The binder covers a surface of a thioredoxin-like protein from Hymenochaetales made up of the N-terminal segment, an exposed helix and a nearby loop.

Target sequence: MFKSFLRSRPTVSIFHHPSSPQSDRALELLRSSLTAPYPPGEPNACPLEYDLEVVESSPPNPDQMQTIQSYLPKSQSLASAFVSAHPSAPSAAEQPQNPTELSDLAKKNLNAVKWPIVVDWMGGRASIGDVDGVKRMLDAIKSESGGTNC

The starting design is a helical minibinder of 92 residues: SLREARRIIRLIKRVIRFAKELLRNGDRRIRRIAREFLRIFEDLLRIMKKLRRKLRNSRDRREARRKYEKAFQKKKFAFYREVHEMRKELDN

Predicted structure:
């Protein structure tokens, strides 16, 4: 009974930066997974079924950042996960220490954080600046749906 | 709208009833998870009841909706964290 209550449709958010080629590739992969067979090139594969939220040029808010952090390995700092290598990104002494500072950093300087940020909220997965991570996320969503033929 | 707020309130009440059933009938790990869900959903219920009241009485319904929607979203993301903890508990 409890697990059947939690079988609601997955919700995936992409925090998309239009100037990032990785973000464009991730968005296209997400959209194509909903309209074309997934995985691509598999005979009789179905499109995936999930809700996609596209957030343009805006970082996760502090509450969202806190949840995304809880999906990451405990050994990974916020800075190593989210802060980009861009020259305008903060130095080691100025790294964000909490989800609120990270969200504020990203709002002030979009180049300071990695894009895209893709989150499967019910599955507890996040992919940050990593298109291959999005592929693994979609593979997990397919596996959890029971894999059906079309 | 006021009709949609009433629907959400009814759904939250059903989840609360389900969580209480798990508290009575679940094992130790399930009861711990059920208590956390109950806490979150009782807060959601309180938020939605306040929103319903403001929608009936407020001349600035747009601002009231934004205020309580923000509070609701905060609890939603807390709920996602608890689901993640539950998945980890069940995989052990």
């Amino acid at each position: 009974m409890f697990k059947s209550f939690l079988r609601s449709r997955p919700t995936v958010s992409i925090f998309h930066h239009p100037s990032s080629p990785q973000s464009d590739r991730a968005l296209e992969l997400l959209r194509s997974s909903l309209t074309a067979p997934y995985p691509p090139g598999e005979p009789n594969a179905c499109p995936l079924e999930y809700d996609l939220e596209v957030v343009e040029s805006s970082p996760p808010n502090p509450d969202q950042m806190q949840t995304i952090q809880s999906y990451l390995p405990k050994s990974q700092s916020l800075a190593s996960a989210f802060v980009s290598a861009h020259p305008s990104a903060p130095s080691a002494a100025e790294q964000p220490q909490n989800p609120t500072e990270l969200s504020d950093l990203a709002k002030k300087n979009l180049n300071a954080v990695k894009w895209p940020i893709v989150v499967d909220w019910m599955g507890g997965r996040a992919s940050i600046g990593d298109v291959d991570g999005v592929k693994r996320m979609l593979d997990a969503i397919k596996s959890e749906s029971g894999g059906t033929n079309c | 709208s006021l009709r949609e707020a009433r629907r959400i309130i009814r759904l939250i009440k059903r989840v609360i009833r389900f969580a209480k059933e798990l508290l009575r009938n679940g094992d130790r790990r399930i009861r711990r998870i059920a208590r956390e869900f109950l806490r979150i959903f009782e807060d959601l219920l309180r938020i939605m009841k306040k929103l319903r009241r403001k929608l009936r009485n407020s001349r600035d319904r747009r601002e009231a909706r934004r205020k309580y929607e923000k509070a609701f979203q905060k609890k939603k993301f807390a709920f996602y964290r608890e689901v993640h903890e539950m998945r980890k508990e069940l995989d052990n």

Its helix 1 meets target M1, F2 and F5. Helix 3 runs along the target helix from D63 to Y71, also reaching the W121–G123 loop, F2 and L6. All structures and binding changes here come from a computational model, not from measurement. Each candidate is made from the best design so far, called the reference, and compared with it. Replacements are always in the binder.

## Candidate 1: E21W/R65Y

Binder E21, in helix 1, grazes target M1, while R65, in helix 3, has no lasting contact. The model's verdict on E21W/R65Y is beneficial, and it becomes the reference.

The binder repositions: its Y65 and I8 meet target F2, while its F18 and L22 lose their contacts. W21 has no stable partner. Aromatic packing by Y65 may help, but neither replacement is tested alone.

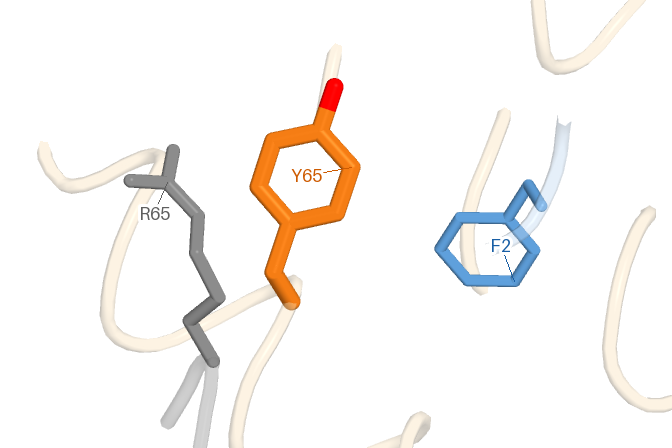
R65Y beside target F2, with the old side chain gray, the new one orange and target residues blue. These views use one predicted model apiece and draw its polar contacts as dashes; the text goes by what most predictions agree on, which may be fewer bonds.

## Candidate 2: L44T/F77S

Binder L44, in helix 2, rests on target F5. Binder F77 lies against target D63, Q64 and W121, with a backbone hydrogen bond to T67. Under L44T/F77S, predicted binding is far worse, and the reference stays.

The model finds no reliable placement. Trading two hydrophobic side chains for small polar ones probably removes much of the packing.

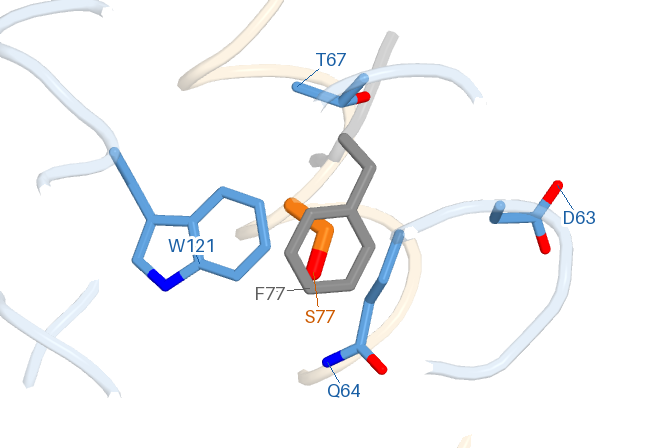
F77S laid onto the earlier pose, with target D63, Q64, T67 and W121.

## Candidate 3: E4V/I12L

In helix 1, E4 brushes target K3 and I12 has no consistent partner. Predicted affinity after E4V/I12L is essentially unchanged, so neither is kept.

V4 now meets target F2 and K3, L12 grazes F5, and binder R7 and I8 reach target L6. Added contacts evidently need not improve a design.

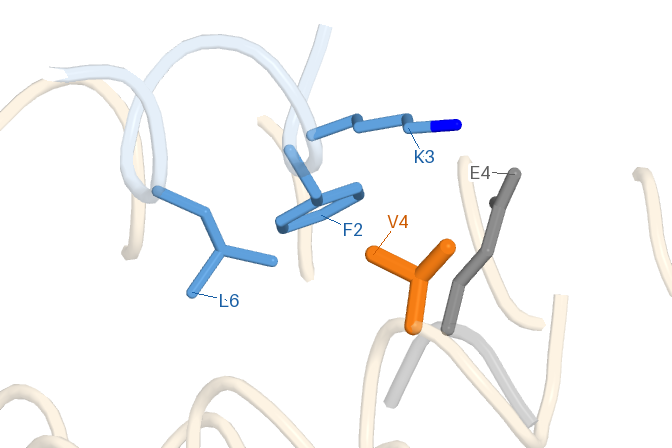
E4V with target F2, K3 and L6.

## Candidate 4: L44I/L51N

These helix 2 leucines touch target F5 and F2, respectively. Should the binder carry L44I/L51N, its affinity is expected to hold about steady. The reference stays.

Both positions disengage as the binder moves. Binder I8 leaves target F2 and binder K74 loses its salt bridge to target D63, while binder F18 finds target F5, perhaps compensating.

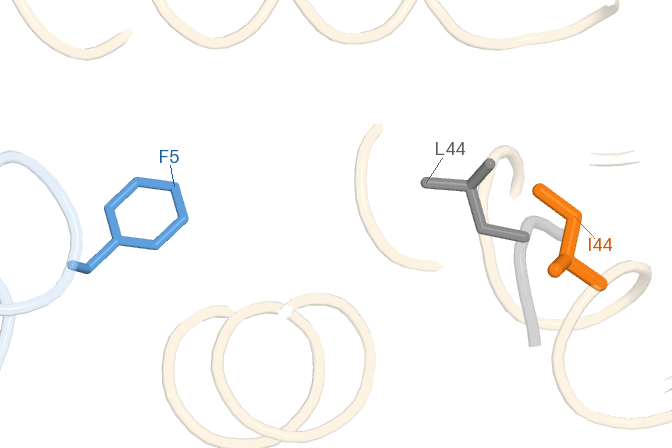
L44I with target F5.

## Candidate 5: F72I/H84V

In helix 3, F72 covers target M1, F2 and F5, while H84 touches target Y71 and hydrogen-bonds to the S70 backbone. F72I/H84V against the reference is a tie in predicted binding, and is set aside.

I72 loses its hold, and V84 sits against target Y71 and G124 without the hydrogen bond. Neither original ring appears essential in this setting.

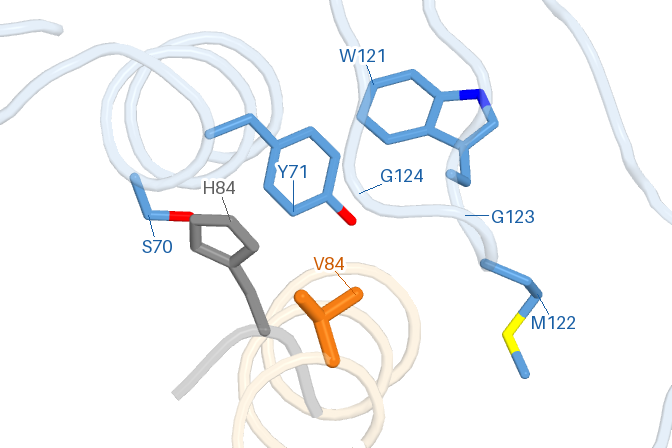
H84V with target S70, Y71 and W121 through G124.

## Candidate 6: F72K/K76R

Binder F72 again starts against target M1, F2 and F5, and K76, a turn along helix 3, also touches F5. The computed verdict on F72K/K76R is strongly detrimental, and the pair is dropped.

K72 disengages and R76 only skims target T11 and W121. The binder moves, exchanging partners at target F2 and losing packing at D63 and F5. Since I72 lost the same contacts harmlessly, the cost may come from charge near a hydrophobic patch, or from R76.

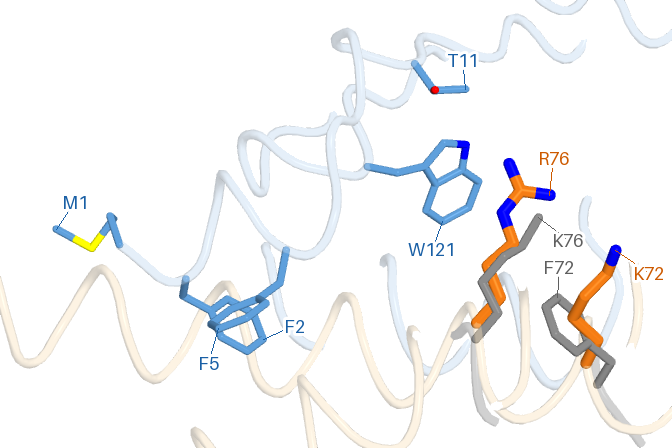
F72K and K76R with target M1, F2, F5, T11 and W121.

## Candidate 7: E69I/A78Y

In helix 3, E69 leans on target M1 and A78 brushes target T67. Under E69I/A78Y, modelled binding is much worse, so the reference stands.

I69 loses M1, and Y78 still only grazes T67. Contacts around target F2 and F5 reshuffle as the binder moves. The bulky tyrosine may force that movement, but the contacts give no clear explanation.

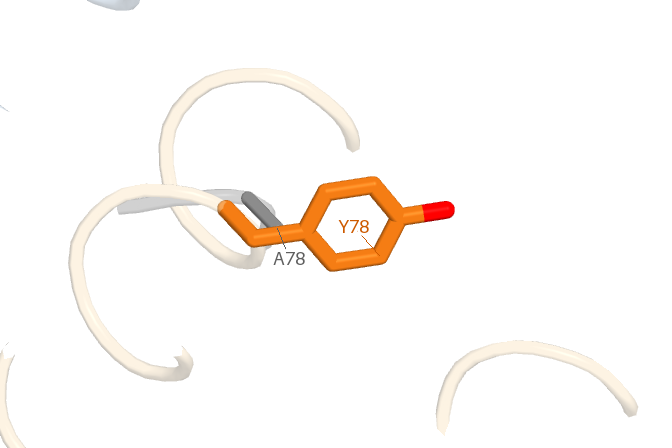
A78Y, with no target residue close enough to draw.

## Candidate 8: R7N/L11F

In helix 1, R7 has no regular partner and L11 lightly touches target L6. Computed affinity after R7N/L11F is about the same, and neither is retained.

F11 settles against target F5 and L6, and L6 also gains binder I8 and a faint touch from N7. The larger ring seems tolerated without clear benefit.

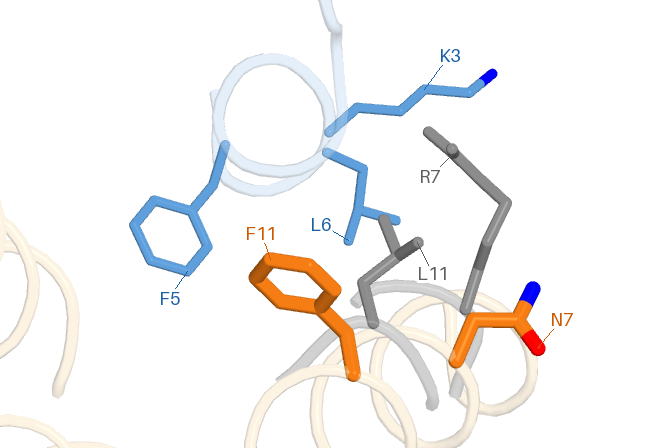
R7N and L11F with target K3, F5 and L6.

## Candidate 9: L11I/I12V

Binder L11 skims target L6, and its neighbor I12 makes no lasting contact. Should the binder carry L11I/I12V, its affinity is predicted to rise. This is the new reference.

I11 rests more fully on target L6, which V12 also grazes. These beta-branched side chains may fit the leucine better, though their contributions cannot be separated.

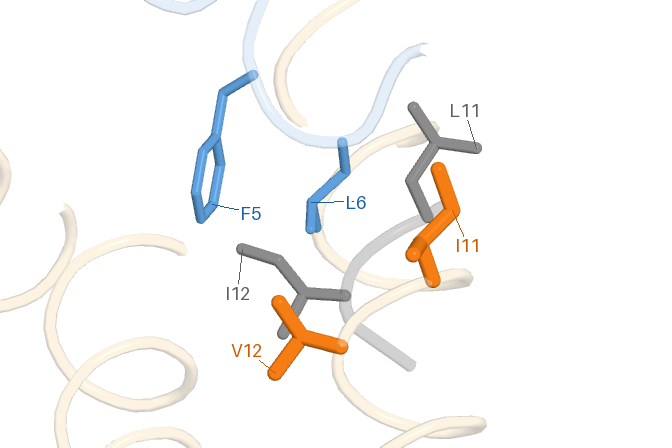
L11I and I12V with target F5 and L6.

## Candidate 10: L51V

Binder L51, in helix 2, lies against target F2. Between L51V and the reference, the predicted binding advantage goes to the variant, which is carried forward.

V51 leaves the target, as do binder L44 and M48. In the new placement, binder F18 covers target F2 and F5, and binder I11 moves from target L6 to M122. The benefit probably comes from this reseating, since N51 also lost F2 without a gain.

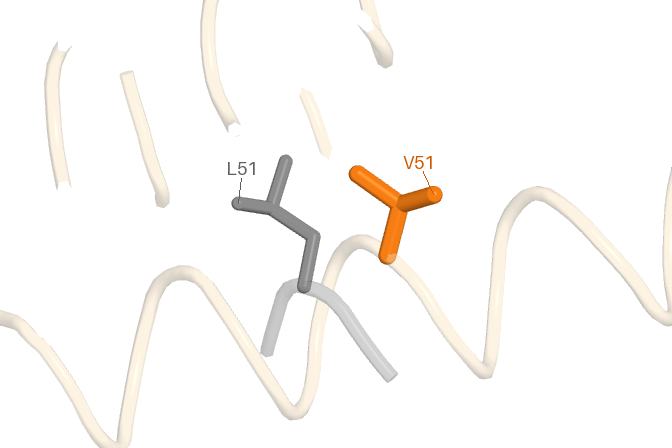
L51V, with the old binder laid onto the new pose and no target residue near enough to draw.

## Candidate 11: R14E/F77Y

Binder R14, in helix 1, skims target F5 through S8, while binder F77 sits against target D63, Q64 and W121. The model judges R14E/F77Y strongly detrimental, and the reference stays.

E14 has no stable partner. Y77 keeps the old contacts and adds a hydrogen bond to target Q64, but binder I11 loses target M122, and binder V83 and M86 lose target F2. Accommodating the hydroxyl may disturb distant packing, although the charge reversal could contribute.

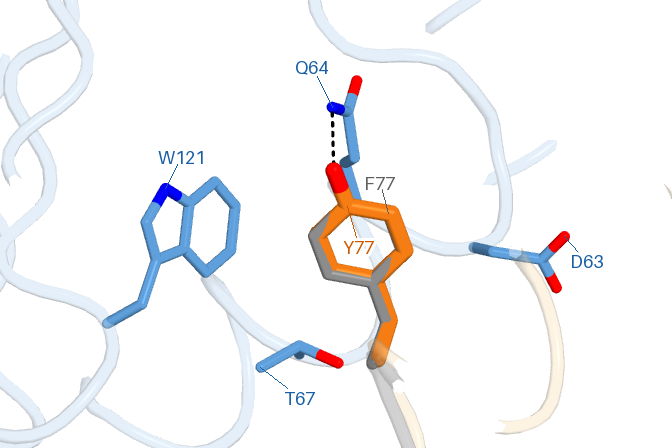
F77Y with target D63, Q64, T67 and W121.

## Candidate 12: I11L/H84F

Binder I11 touches target M122, and H84 meets target Y71 and the S70 backbone. Under I11L/H84F, predicted binding is essentially unaffected, so the pair is not adopted.

L11 keeps M122, F84 spreads across target S70, Y71 and G124, and binder R14 hydrogen-bonds to the backbone of target R7. Broader packing may offset the lost histidine hydrogen bond.

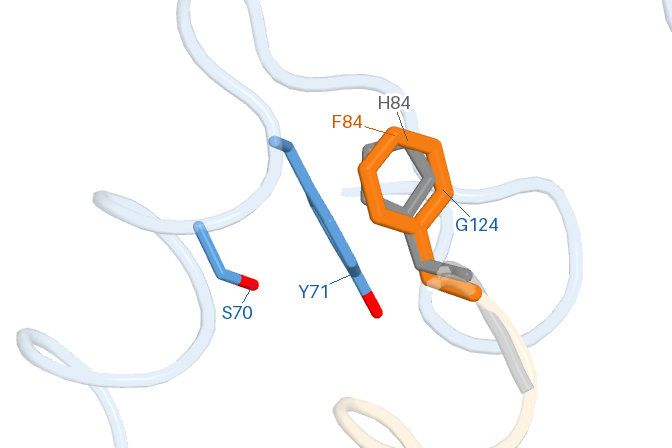
H84F with target S70, Y71 and G124.

## Candidate 13: V83Y/M86P

V83 and M86, late in helix 3, both contact target F2. Expected affinity after V83Y/M86P is sharply reduced, and both are discarded.

Y83 keeps F2 and adds target M122, but P86 disengages and binder H84 loses its hydrogen bond to target S70. Proline lacks a backbone amide hydrogen and plausibly distorts the helix, though tyrosine's bulk may also matter.

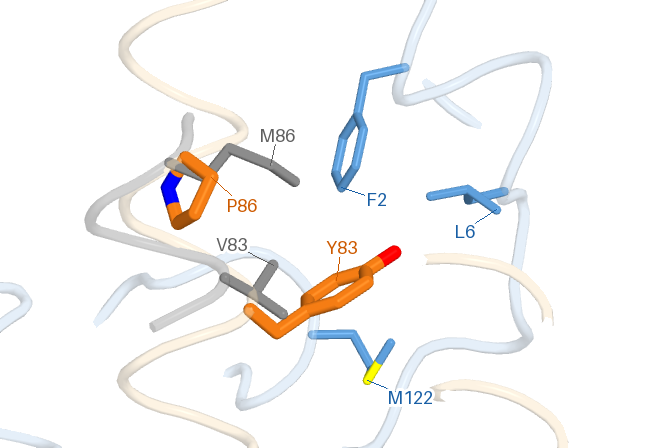
V83Y and M86P with target F2, L6 and M122.

## Candidate 14: R14S/R81K

Binder R14 brushes target F5 through S8. R81, in helix 3, lies along target Q66, T67 and S70, hydrogen-bonding to T67. Should the binder carry R14S/R81K, its affinity is predicted to fall steeply. The reference stands.

No dependable bound arrangement emerges. Lysine keeps the charge but lacks arginine's flat, hydrogen-bonding guanidinium group, which this site may need. An effect of S14 cannot be excluded.

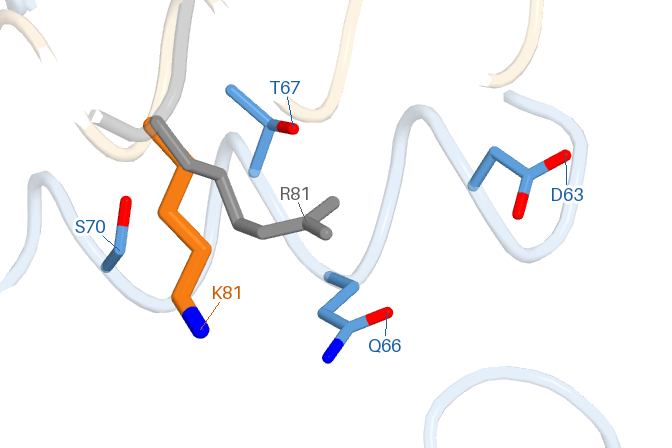
R81K with target D63, Q66, T67 and S70.

## Candidate 15: Y80V

Binder Y80, in helix 3, nestles against target W121 and M122. Between Y80V and the reference, predicted binding heavily favors the reference, which remains.

The model cannot place this variant with confidence. The single replacement isolates position 80, where valine is probably too short to reach the tryptophan and methionine as the ring does.

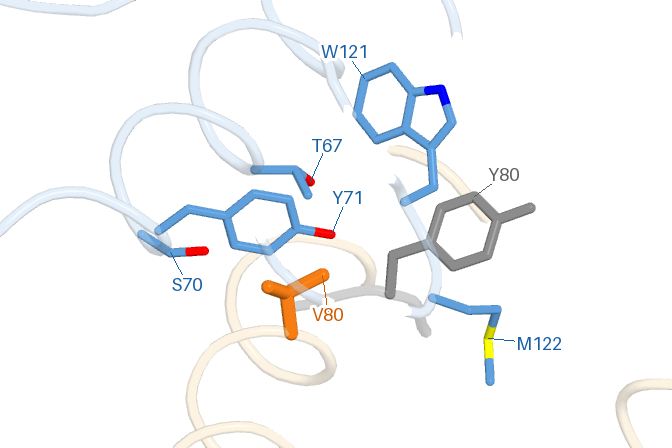
Y80V laid onto the earlier pose, with target T67, S70, Y71, W121 and M122.

## Candidate 16: R14E/H84F

Binder R14 lightly touches target F5 through S8, while H84 engages target S70 and Y71. The computed verdict on R14E/H84F is beneficial, making it the reference.

E14 lies against target L6 and R7, hydrogen-bonding to the latter's backbone, and F84 covers target S70, Y71 and G124. Binder R7 and R17 gain hydrogen bonds to target T11 and the F5 backbone, respectively, and binder V15 meets target F2 as L90 leaves it. Glutamate may suit the nearby target arginine, but both replacements appeared earlier in pairs that brought no gain, so context seems to matter.

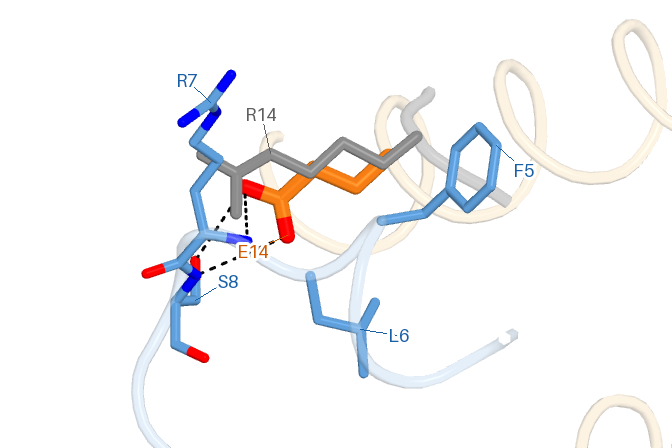
R14E with target F5, L6, R7 and S8.

## Candidate 17: R17V

Binder R17, in helix 1, rests on target F5 and hydrogen-bonds to its backbone, close to the like charge of target R7. Under R17V, modelled binding is far worse, and arginine stays.

V17 makes no lasting contact and the binder moves, its R7 losing target T11 and its I11 losing target S8 and M122. Arginine's reach and hydrogen bond apparently outweigh any repulsion.

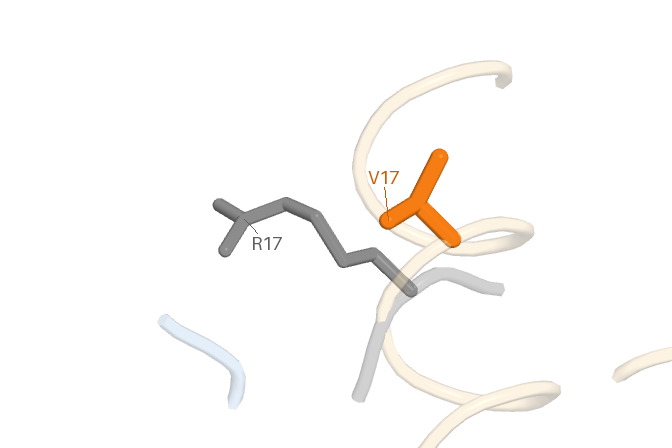
R17V, with the old binder laid onto the new pose and no target residue within drawing range.

## Candidate 18: F84V

Binder F84 spans target S70, Y71 and G124. Predicted affinity after F84V is greatly reduced, so phenylalanine stays.

V84 keeps Y71 and G124 but loses S70. Binder R87 gains target G123 but loses its salt bridge to E144, binder V15 leaves target F2, and binder R17 loses its hydrogen bond. Valine was tolerated in candidate 5, so the ring may matter specifically in this later arrangement.

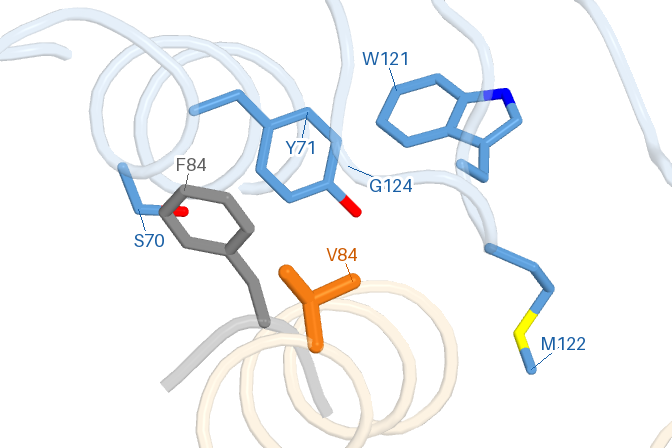
F84V with target S70, Y71, W121, M122 and G124.

## The resulting design

Candidate 16 is the best overall, carrying L11I/I12V/R14E/E21W/L51V/R65Y/H84F. Its predicted binding is far better than the starting design's, and its interface is modelled with confidence.

Final sequence: SLREARRIIRIVKEVIRFAKWLLRNGDRRIRRIAREFLRIFEDLLRIMKKVRRKLRNSRDRREAYRKYEKAFQKKKFAFYREVFEMRKELDN

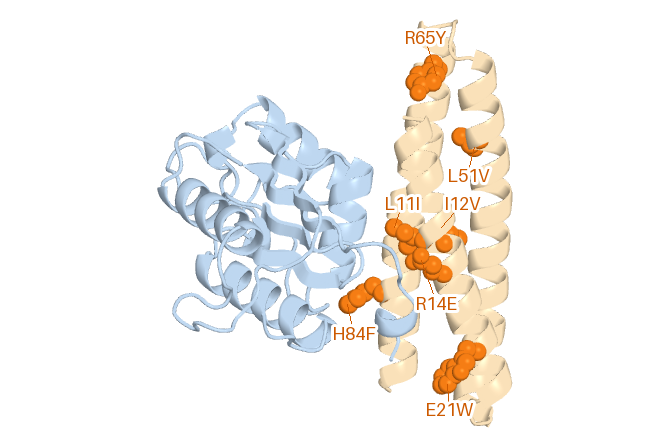
The final complex, with the target pale blue, the binder pale orange and side chains that differ from the start as orange spheres.

## What this target wants

Along binder helix 3, the predictions favor a row of aromatic residues: F77 against target D63, Q64 and W121, Y80 against W121 and M122, and F84 against S70, Y71 and G124. Long basic side chains accompany them, with binder R81 hydrogen-bonding to target T67, and binder K74 and R87 forming salt bridges to target D63 and E144.

At the target's N-terminal segment, they favor hydrophobic cover for M1, F2 and F5, supplied by binder V15, F18, W21, V83 and M86. Binder E14 and R17 hydrogen-bond to that segment's backbone, while aliphatic I11 bridges target S8 and M122. Single replacements give the clearest support to Y80, R17, F84 and, away from the final contacts, V51.

The predictions argue against shortening binder positions 17, 80 or 84 to valine in this arrangement. Less certainly, because the changes came in pairs, they disfavor serine or tyrosine at 77, lysine at 72 or 81, a bulky residue at 78 and proline within helix 3.